User: The target is the host attachment protein from Xanthomonadales.

Target sequence: MTRSWILAANGTRARLFAEDGSDLPVEVACFTNPDGHAPGRGMHADRLPRSQESANSARHAIEPHMNDRDKSQQAFARLLCDALDAGLQARHFDELVLLAPPRFLGLLHARLGKALKRQLSCEIGHDLTALGPGQLGERLAARRRMSSAPAHRNP

Starting minibinder sequence: MTERYEITKLDGSKIRAELRPDGELLVYTSRGDVVPRRLRDAEDPFDELLRLARSVEPDAVRIAPL

Expert: All structures and effects discussed here come from computation, and none from experiment.

User: The first candidate carries V61Q and R62Y in binder strand 5. V61 makes a backbone hydrogen bond with target T32 and touches target P34 and L79, while R62 lies against target F31. Is this a downgrade from the parent sequence?

Expert: Yes, a large predicted downgrade, with no reliable bound arrangement. A polar glutamine may suit the nonpolar patch at target P34 and L79 poorly, though the tyrosine could also be responsible. The starting design remains the parent sequence.

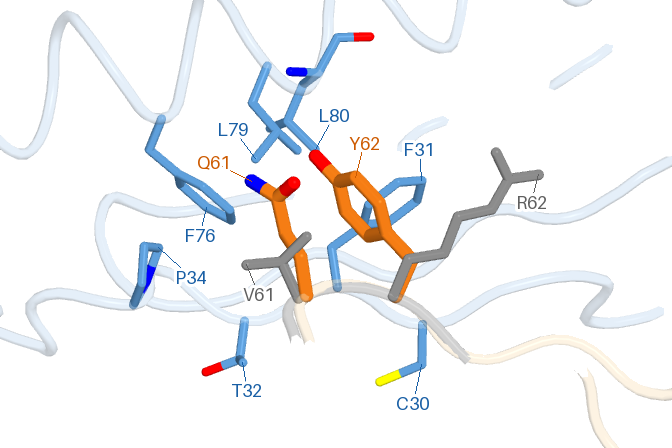
V61Q and R62Y are overlaid on the parent pose near target F31, T32, P34 and L79, with old side chains gray, new ones orange and target residues blue. The close-ups each come from a single predicted structure, whose polar contacts are dashed; the text goes by what most predictions agree on, which may be fewer bonds.

User: I15V and D33E alter binder strands 2 and 4, where neither residue has a steady target contact. Does binding improve?

Expert: No, predicted binding is on a par, and neither substitution is kept. The new residues also make no lasting contact, so these conservative changes probably leave the interface alone.

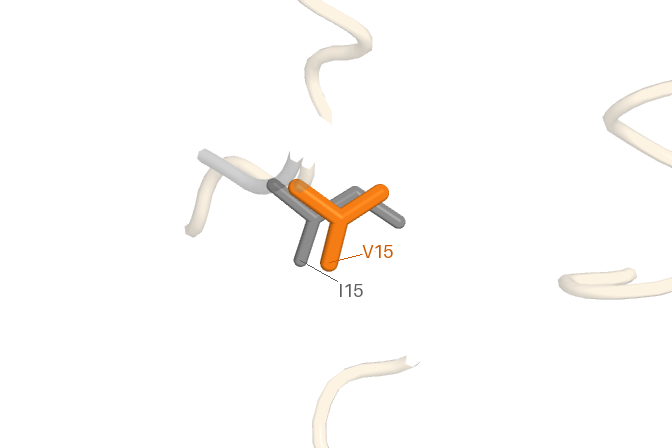
I15V is shown with no target residue close enough to draw.

User: D47 in binder helix 1 forms a salt bridge with target R13, and binder R62 touches target F31. Should D47E and R62M go into affinity maturation?

Expert: They are optional, since computed binding seems unaffected, and the parent sequence stays. E47 keeps the salt bridge and rests against target R13 and C30. M62 still meets target F31, suggesting that this contact needs a long side chain more than a positive charge.

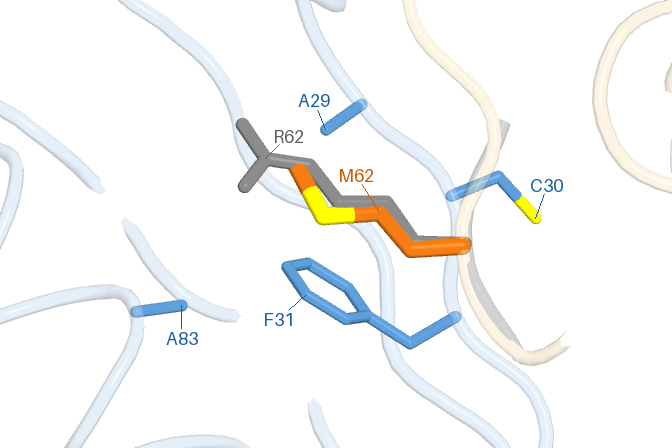
R62M is shown beside target A29, C30, F31 and A83.

User: F46 in binder helix 1 lies across target E27, V28, A29 and C30, and binder loop residue A60 grazes target T32. Do F46K and A60S make a stronger binder or a weaker one?

Expert: A much weaker one is predicted, with no dependable placement on the target. Lysine may put a charge where a nonpolar side chain covers the target strand, although its effect cannot be separated from that of A60S.

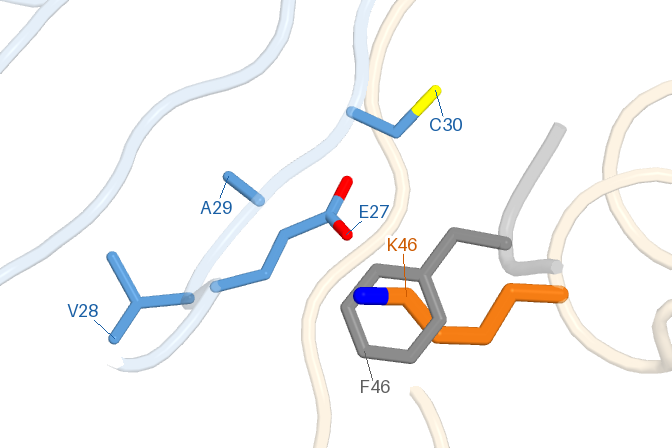
F46K is overlaid on the parent pose beside target E27, V28, A29 and C30.

User: Binder loop residue L10 touches target P34, and binder D47 pairs with target R13. Should L10A with D47P be considered a downgrade?

Expert: No, it is modelled as a lateral move and is not carried forward. A10 only brushes target P34, while P47 gives up the salt bridge and sits against target R15 and C30. Either the old contacts matter little or the new packing offsets their loss.

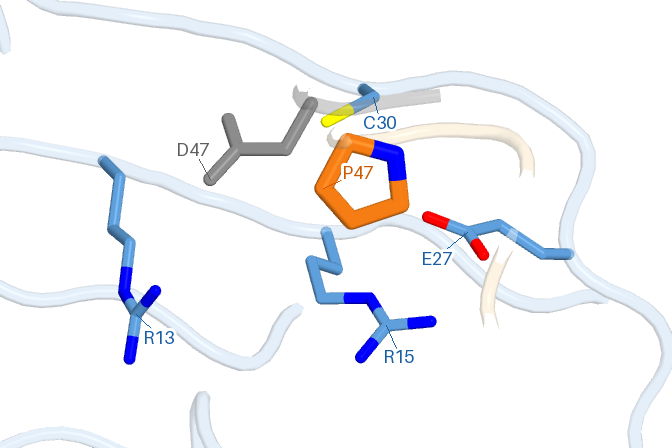
D47P is shown with target R13, R15, E27 and C30.

User: In binder strand 5, I63 shares a backbone hydrogen bond with target C30, and P65 scarcely reaches target V28. Do I63R and P65K improve binding?

Expert: No, predicted binding declines sharply, and no credible complex forms. Adding positive charges here may disturb the pairing between the binder and target strands.

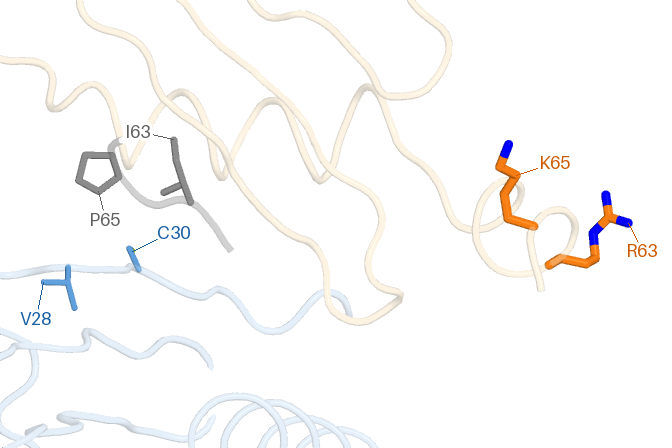
I63R and P65K are overlaid on the parent pose near target V28 and C30.

User: Binder R62 rests on target F31, and binder I63 pairs with the backbone of target C30. Should R62N and I63L go into maturation?

Expert: No, they are predicted to undermine binding severely, leaving the binder's position uncertain. Asparagine and leucine both favor strands less than the residues they replace, which could loosen the pairing edge.

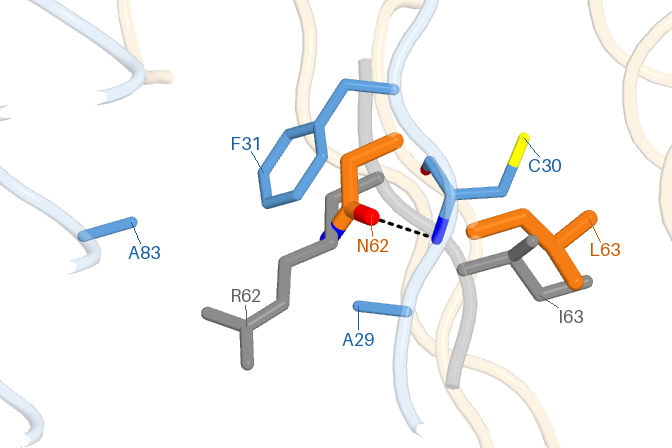
R62N and I63L are shown with target A29, C30, F31 and A83.

User: I63F and A64F change the binder residues that bond to the backbone of target C30 and touch target A29, respectively. Is this candidate stronger or weaker?

Expert: It is far weaker in the prediction, with no settled binding mode. Adjacent aromatic rings may be too bulky for the strands to come together.

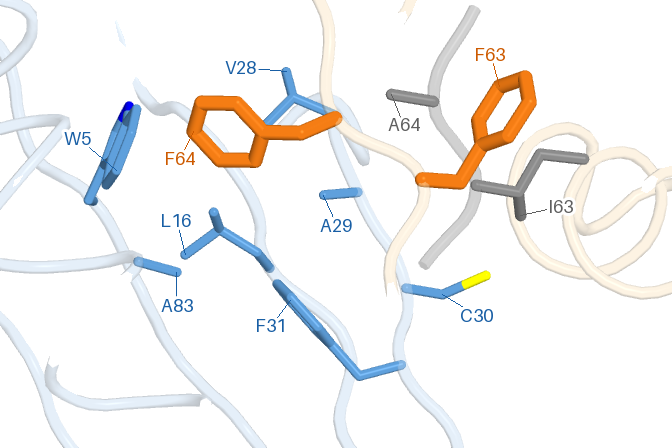
I63F and A64F are shown near target V28, A29, C30 and F31.

User: R54 in binder helix 1 touches target T32 and hydrogen-bonds to the backbone of target P34, while binder R62 meets target F31. Is R54L with R62V a downgrade?

Expert: Yes, a steep computed downgrade, without a trustworthy complex. The leucine side chain cannot make that hydrogen bond, and valine may be too short to cover target F31. Either could account for the loss.

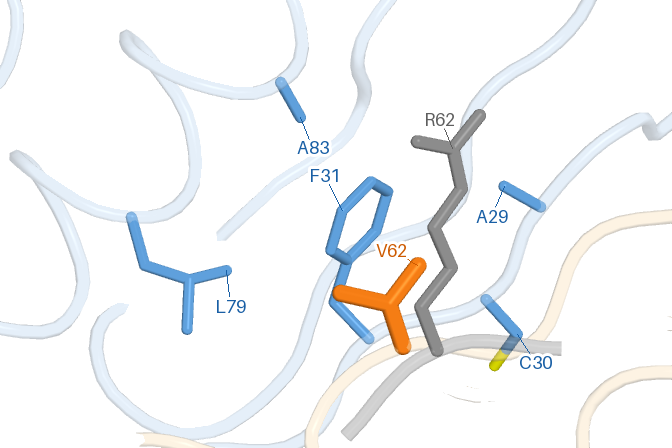
R62V is shown with target A29, C30, F31, L79 and A83.

User: L50 in binder helix 1 sits against target C30, F31 and T32, and binder R54 reaches target T32 and P34. Does binding improve with L50Y and R54N?

Expert: No, it is expected to fall greatly, and the binder finds no convincing position. Tyrosine may crowd the target strand, while asparagine probably lacks arginine's reach.

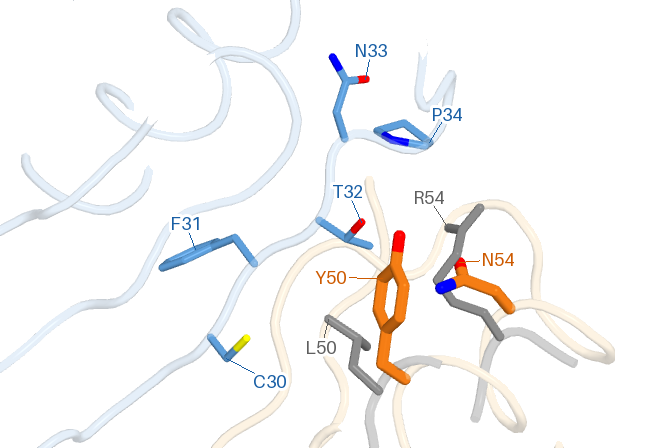
L50Y and R54N are overlaid on the parent pose along target C30 to P34.

User: Binder R62 contacts target F31, and binder P65 grazes target V28. Should R62M and P65W go into maturation?

Expert: Yes, they are predicted to boost binding, and this candidate becomes the parent sequence. M62 keeps the contact with target F31, while W65 lies against target V26 and makes a backbone hydrogen bond with target V28. Replacing proline frees a backbone NH, which plausibly extends the strand pairing, and tryptophan adds a broad nonpolar face. The earlier neutral result with R62M points toward P65W, though it is not tested alone.

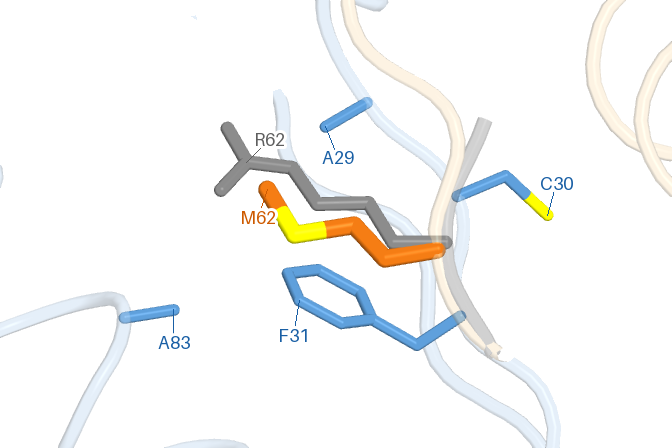
R62M is shown next to target A29, C30, F31 and A83.

User: In this parent sequence, L50 touches target C30, F31 and T32, and R54 touches target T32. Do L50F and R54I make it stronger or weaker?

Expert: Much weaker, by prediction. F50 keeps the same neighbors, but I54 hardly reaches target T32. Binder F46 trades target V28 and A29 for R15, binder W65 gains target E27 and A29, and binder D44 moves away from target E27. These shifts suggest that the helix sits differently, perhaps displaced by the larger ring.

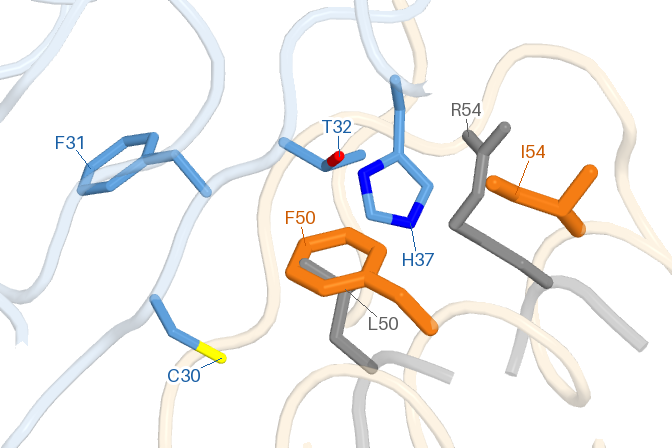
L50F and R54I are shown with target C30, F31, T32 and H37.

User: Binder loop residue D44 forms salt bridges with target R13 and R15 but lies near the like charge of target E27. Binder V61 meets target T32, P34 and L79. Is D44N with V61L a downgrade?

Expert: Yes, a predicted downgrade. N44 loses the salt bridges and only skims target R15 and E27. L61 retains the backbone bond to target T32 and the contact with P34 but loses L79, and binder W65 leaves target V26. The likely cost is losing these contacts with little in return.

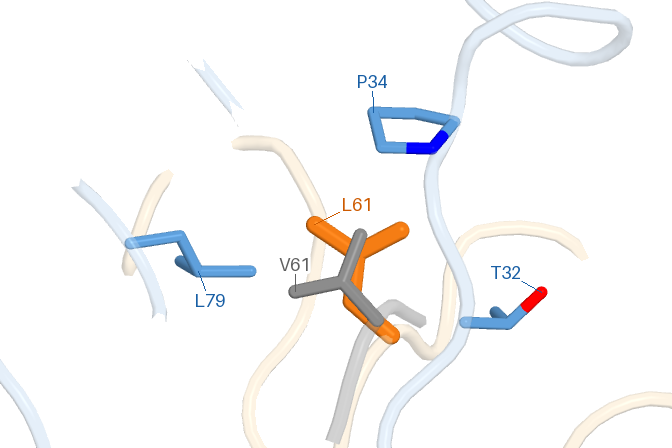
V61L is shown with target T32, P34 and L79.

User: Binder F46 covers target E27 through C30, and binder D47 pairs with target R13. Compared with the parent sequence, do F46M and D47E improve binding?

Expert: Yes, modelled binding improves, and both join the parent sequence. M46 touches target E27 and A29, and E47 keeps the salt bridge while reaching target C30, although binder D44 loses its bridge to target R13. Flexible methionine and longer glutamate may fit better together, but the contacts do not clearly explain the gain.

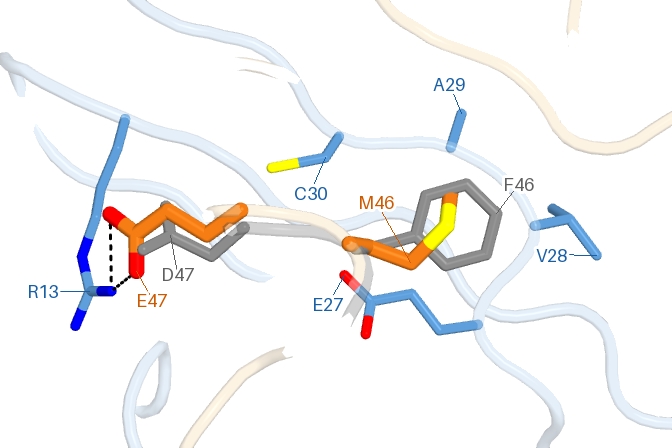
F46M and D47E are shown with target R13 and E27 to C30.

User: Binder L50 lies on target C30, F31 and T32, and binder M62 also touches target F31. Should L50Y and M62E go into maturation?

Expert: No, they seem to undermine predicted binding badly, and no reliable complex emerges. Tyrosine may again be too large, and glutamate would bring a charge against the nonpolar ring of target F31.

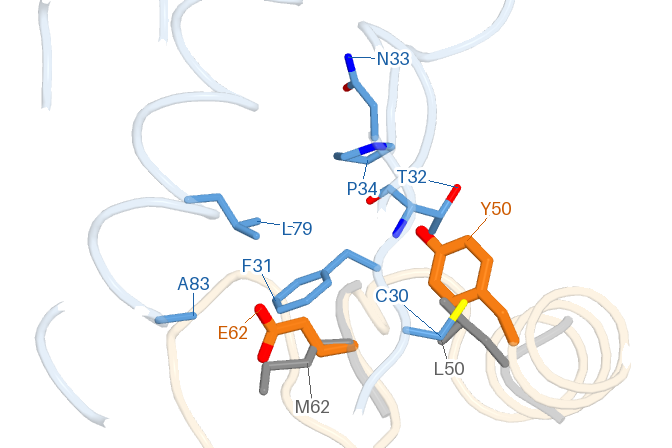
L50Y and M62E are overlaid on the parent pose near target C30, F31, T32, L79 and A83.

User: Binder M46 touches target E27 and A29, while binder W65 covers target V26 and V28 and bonds to the latter's backbone. Is the M46R and W65V candidate stronger or weaker?

Expert: It is computed to be far weaker. R46 hydrogen-bonds to the backbone of target E27 and touches target E27 and C30. V65 keeps its contact and backbone bond with target V28 but loses V26, and binder D44 no longer nestles against target R15. The missing tryptophan ring, the added charge near the target's arginines, or both may be responsible.

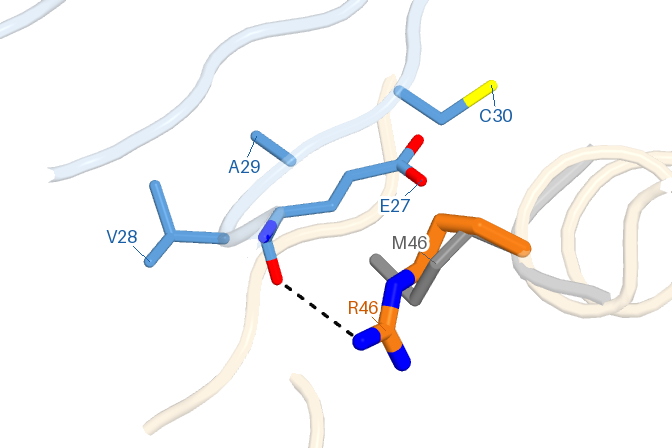
M46R is shown with target E27, V28, A29 and C30.

User: Binder M46 rests on target E27 and A29, and binder M62 on target F31. Should M46I with M62I count as a downgrade?

Expert: Yes, a major one in the prediction, with no well-defined docking. Isoleucine is also nonpolar, so shape is the likelier problem: it is shorter than methionine and branches close to the backbone.

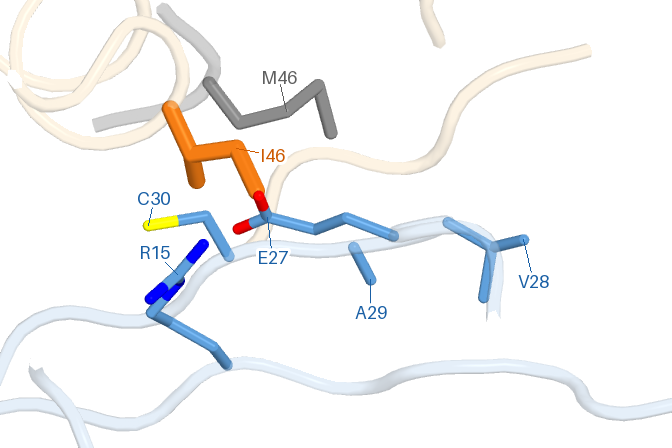
M46I is overlaid on the parent pose near target R15 and E27 to C30.

User: Binder A60 lightly touches target T32, and binder A64 now only brushes target V28 and A29. Do A60H and A64K improve binding?

Expert: No, expected binding drops steeply, and the bound arrangement is uncertain. The slight original contacts do not explain this, though these positions may lack room for large polar residues.

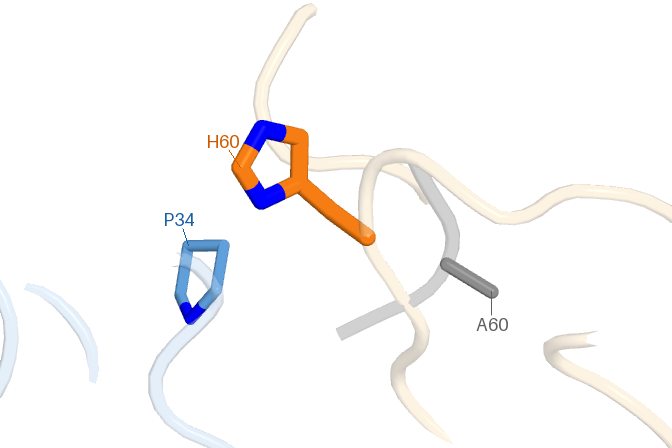
A60H is overlaid on the parent pose near target P34.

User: L25 in binder strand 3 has no steady target contact. Binder D44 touches and forms a salt bridge with target R15, still close to target E27. Should L25M and D44M go into maturation?

Expert: Yes, they are predicted to boost binding, and both are kept. M25 makes no steady contact, while M44 lies against target R15 and A130. Methionine may relieve repulsion from target E27 while supplying packing that the earlier asparagine lacks. An indirect contribution from L25M remains possible.

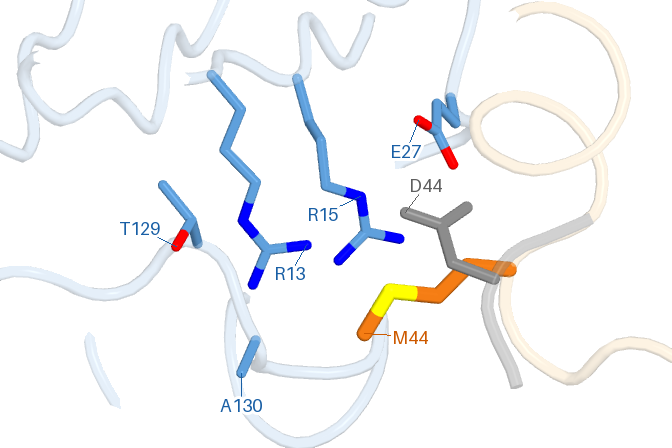
D44M is shown with target R13, R15, E27, T129 and A130.

User: Which design is best overall?

Expert: The one carrying L25M, D44M, F46M, D47E, R62M and P65W. It is predicted to bind far better than the starting design, with a confidently modelled interface.

Final sequence: MTERYEITKLDGSKIRAELRPDGEMLVYTSRGDVVPRRLRDAEMPMEELLRLARSVEPDAVMIAWL

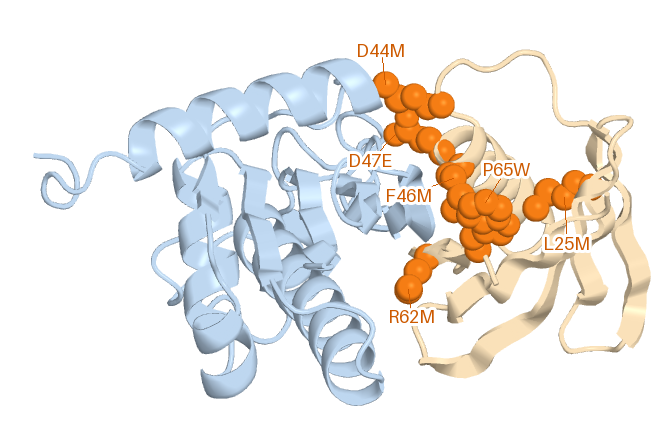
The final complex is shown with the target pale blue, the binder pale orange and side chains that differ from the start as orange spheres.

User: What does this target want from a binder?

Expert: The predictions favor a binder strand paired with the target's own, through backbone bonds from binder V61, I63 and W65 to target T32, C30 and V28, respectively. Along that binder strand they favor a compact valine at 61 against target P34 and L79, a long unbranched side chain at 62 against target F31, and a large aromatic at 65 reaching target V26.

On the binder helix and nearby loop, they favor methionine at 44 against target R15 and A130, methionine at 46 over target E27 to A29, leucine at 50 over target C30 to T32, and arginine at 54 beside target T32. Glutamate at binder position 47 pairs with target R13, though that position appears more tolerant.

Because the substitutions come in pairs, individual preferences remain inferences. The predictions argue against positive charge at binder position 46, aromatic rings at 50, shorter residues at 54, branched or acidic residues at 62, and bulky or charged replacements at 60, 63 and 64.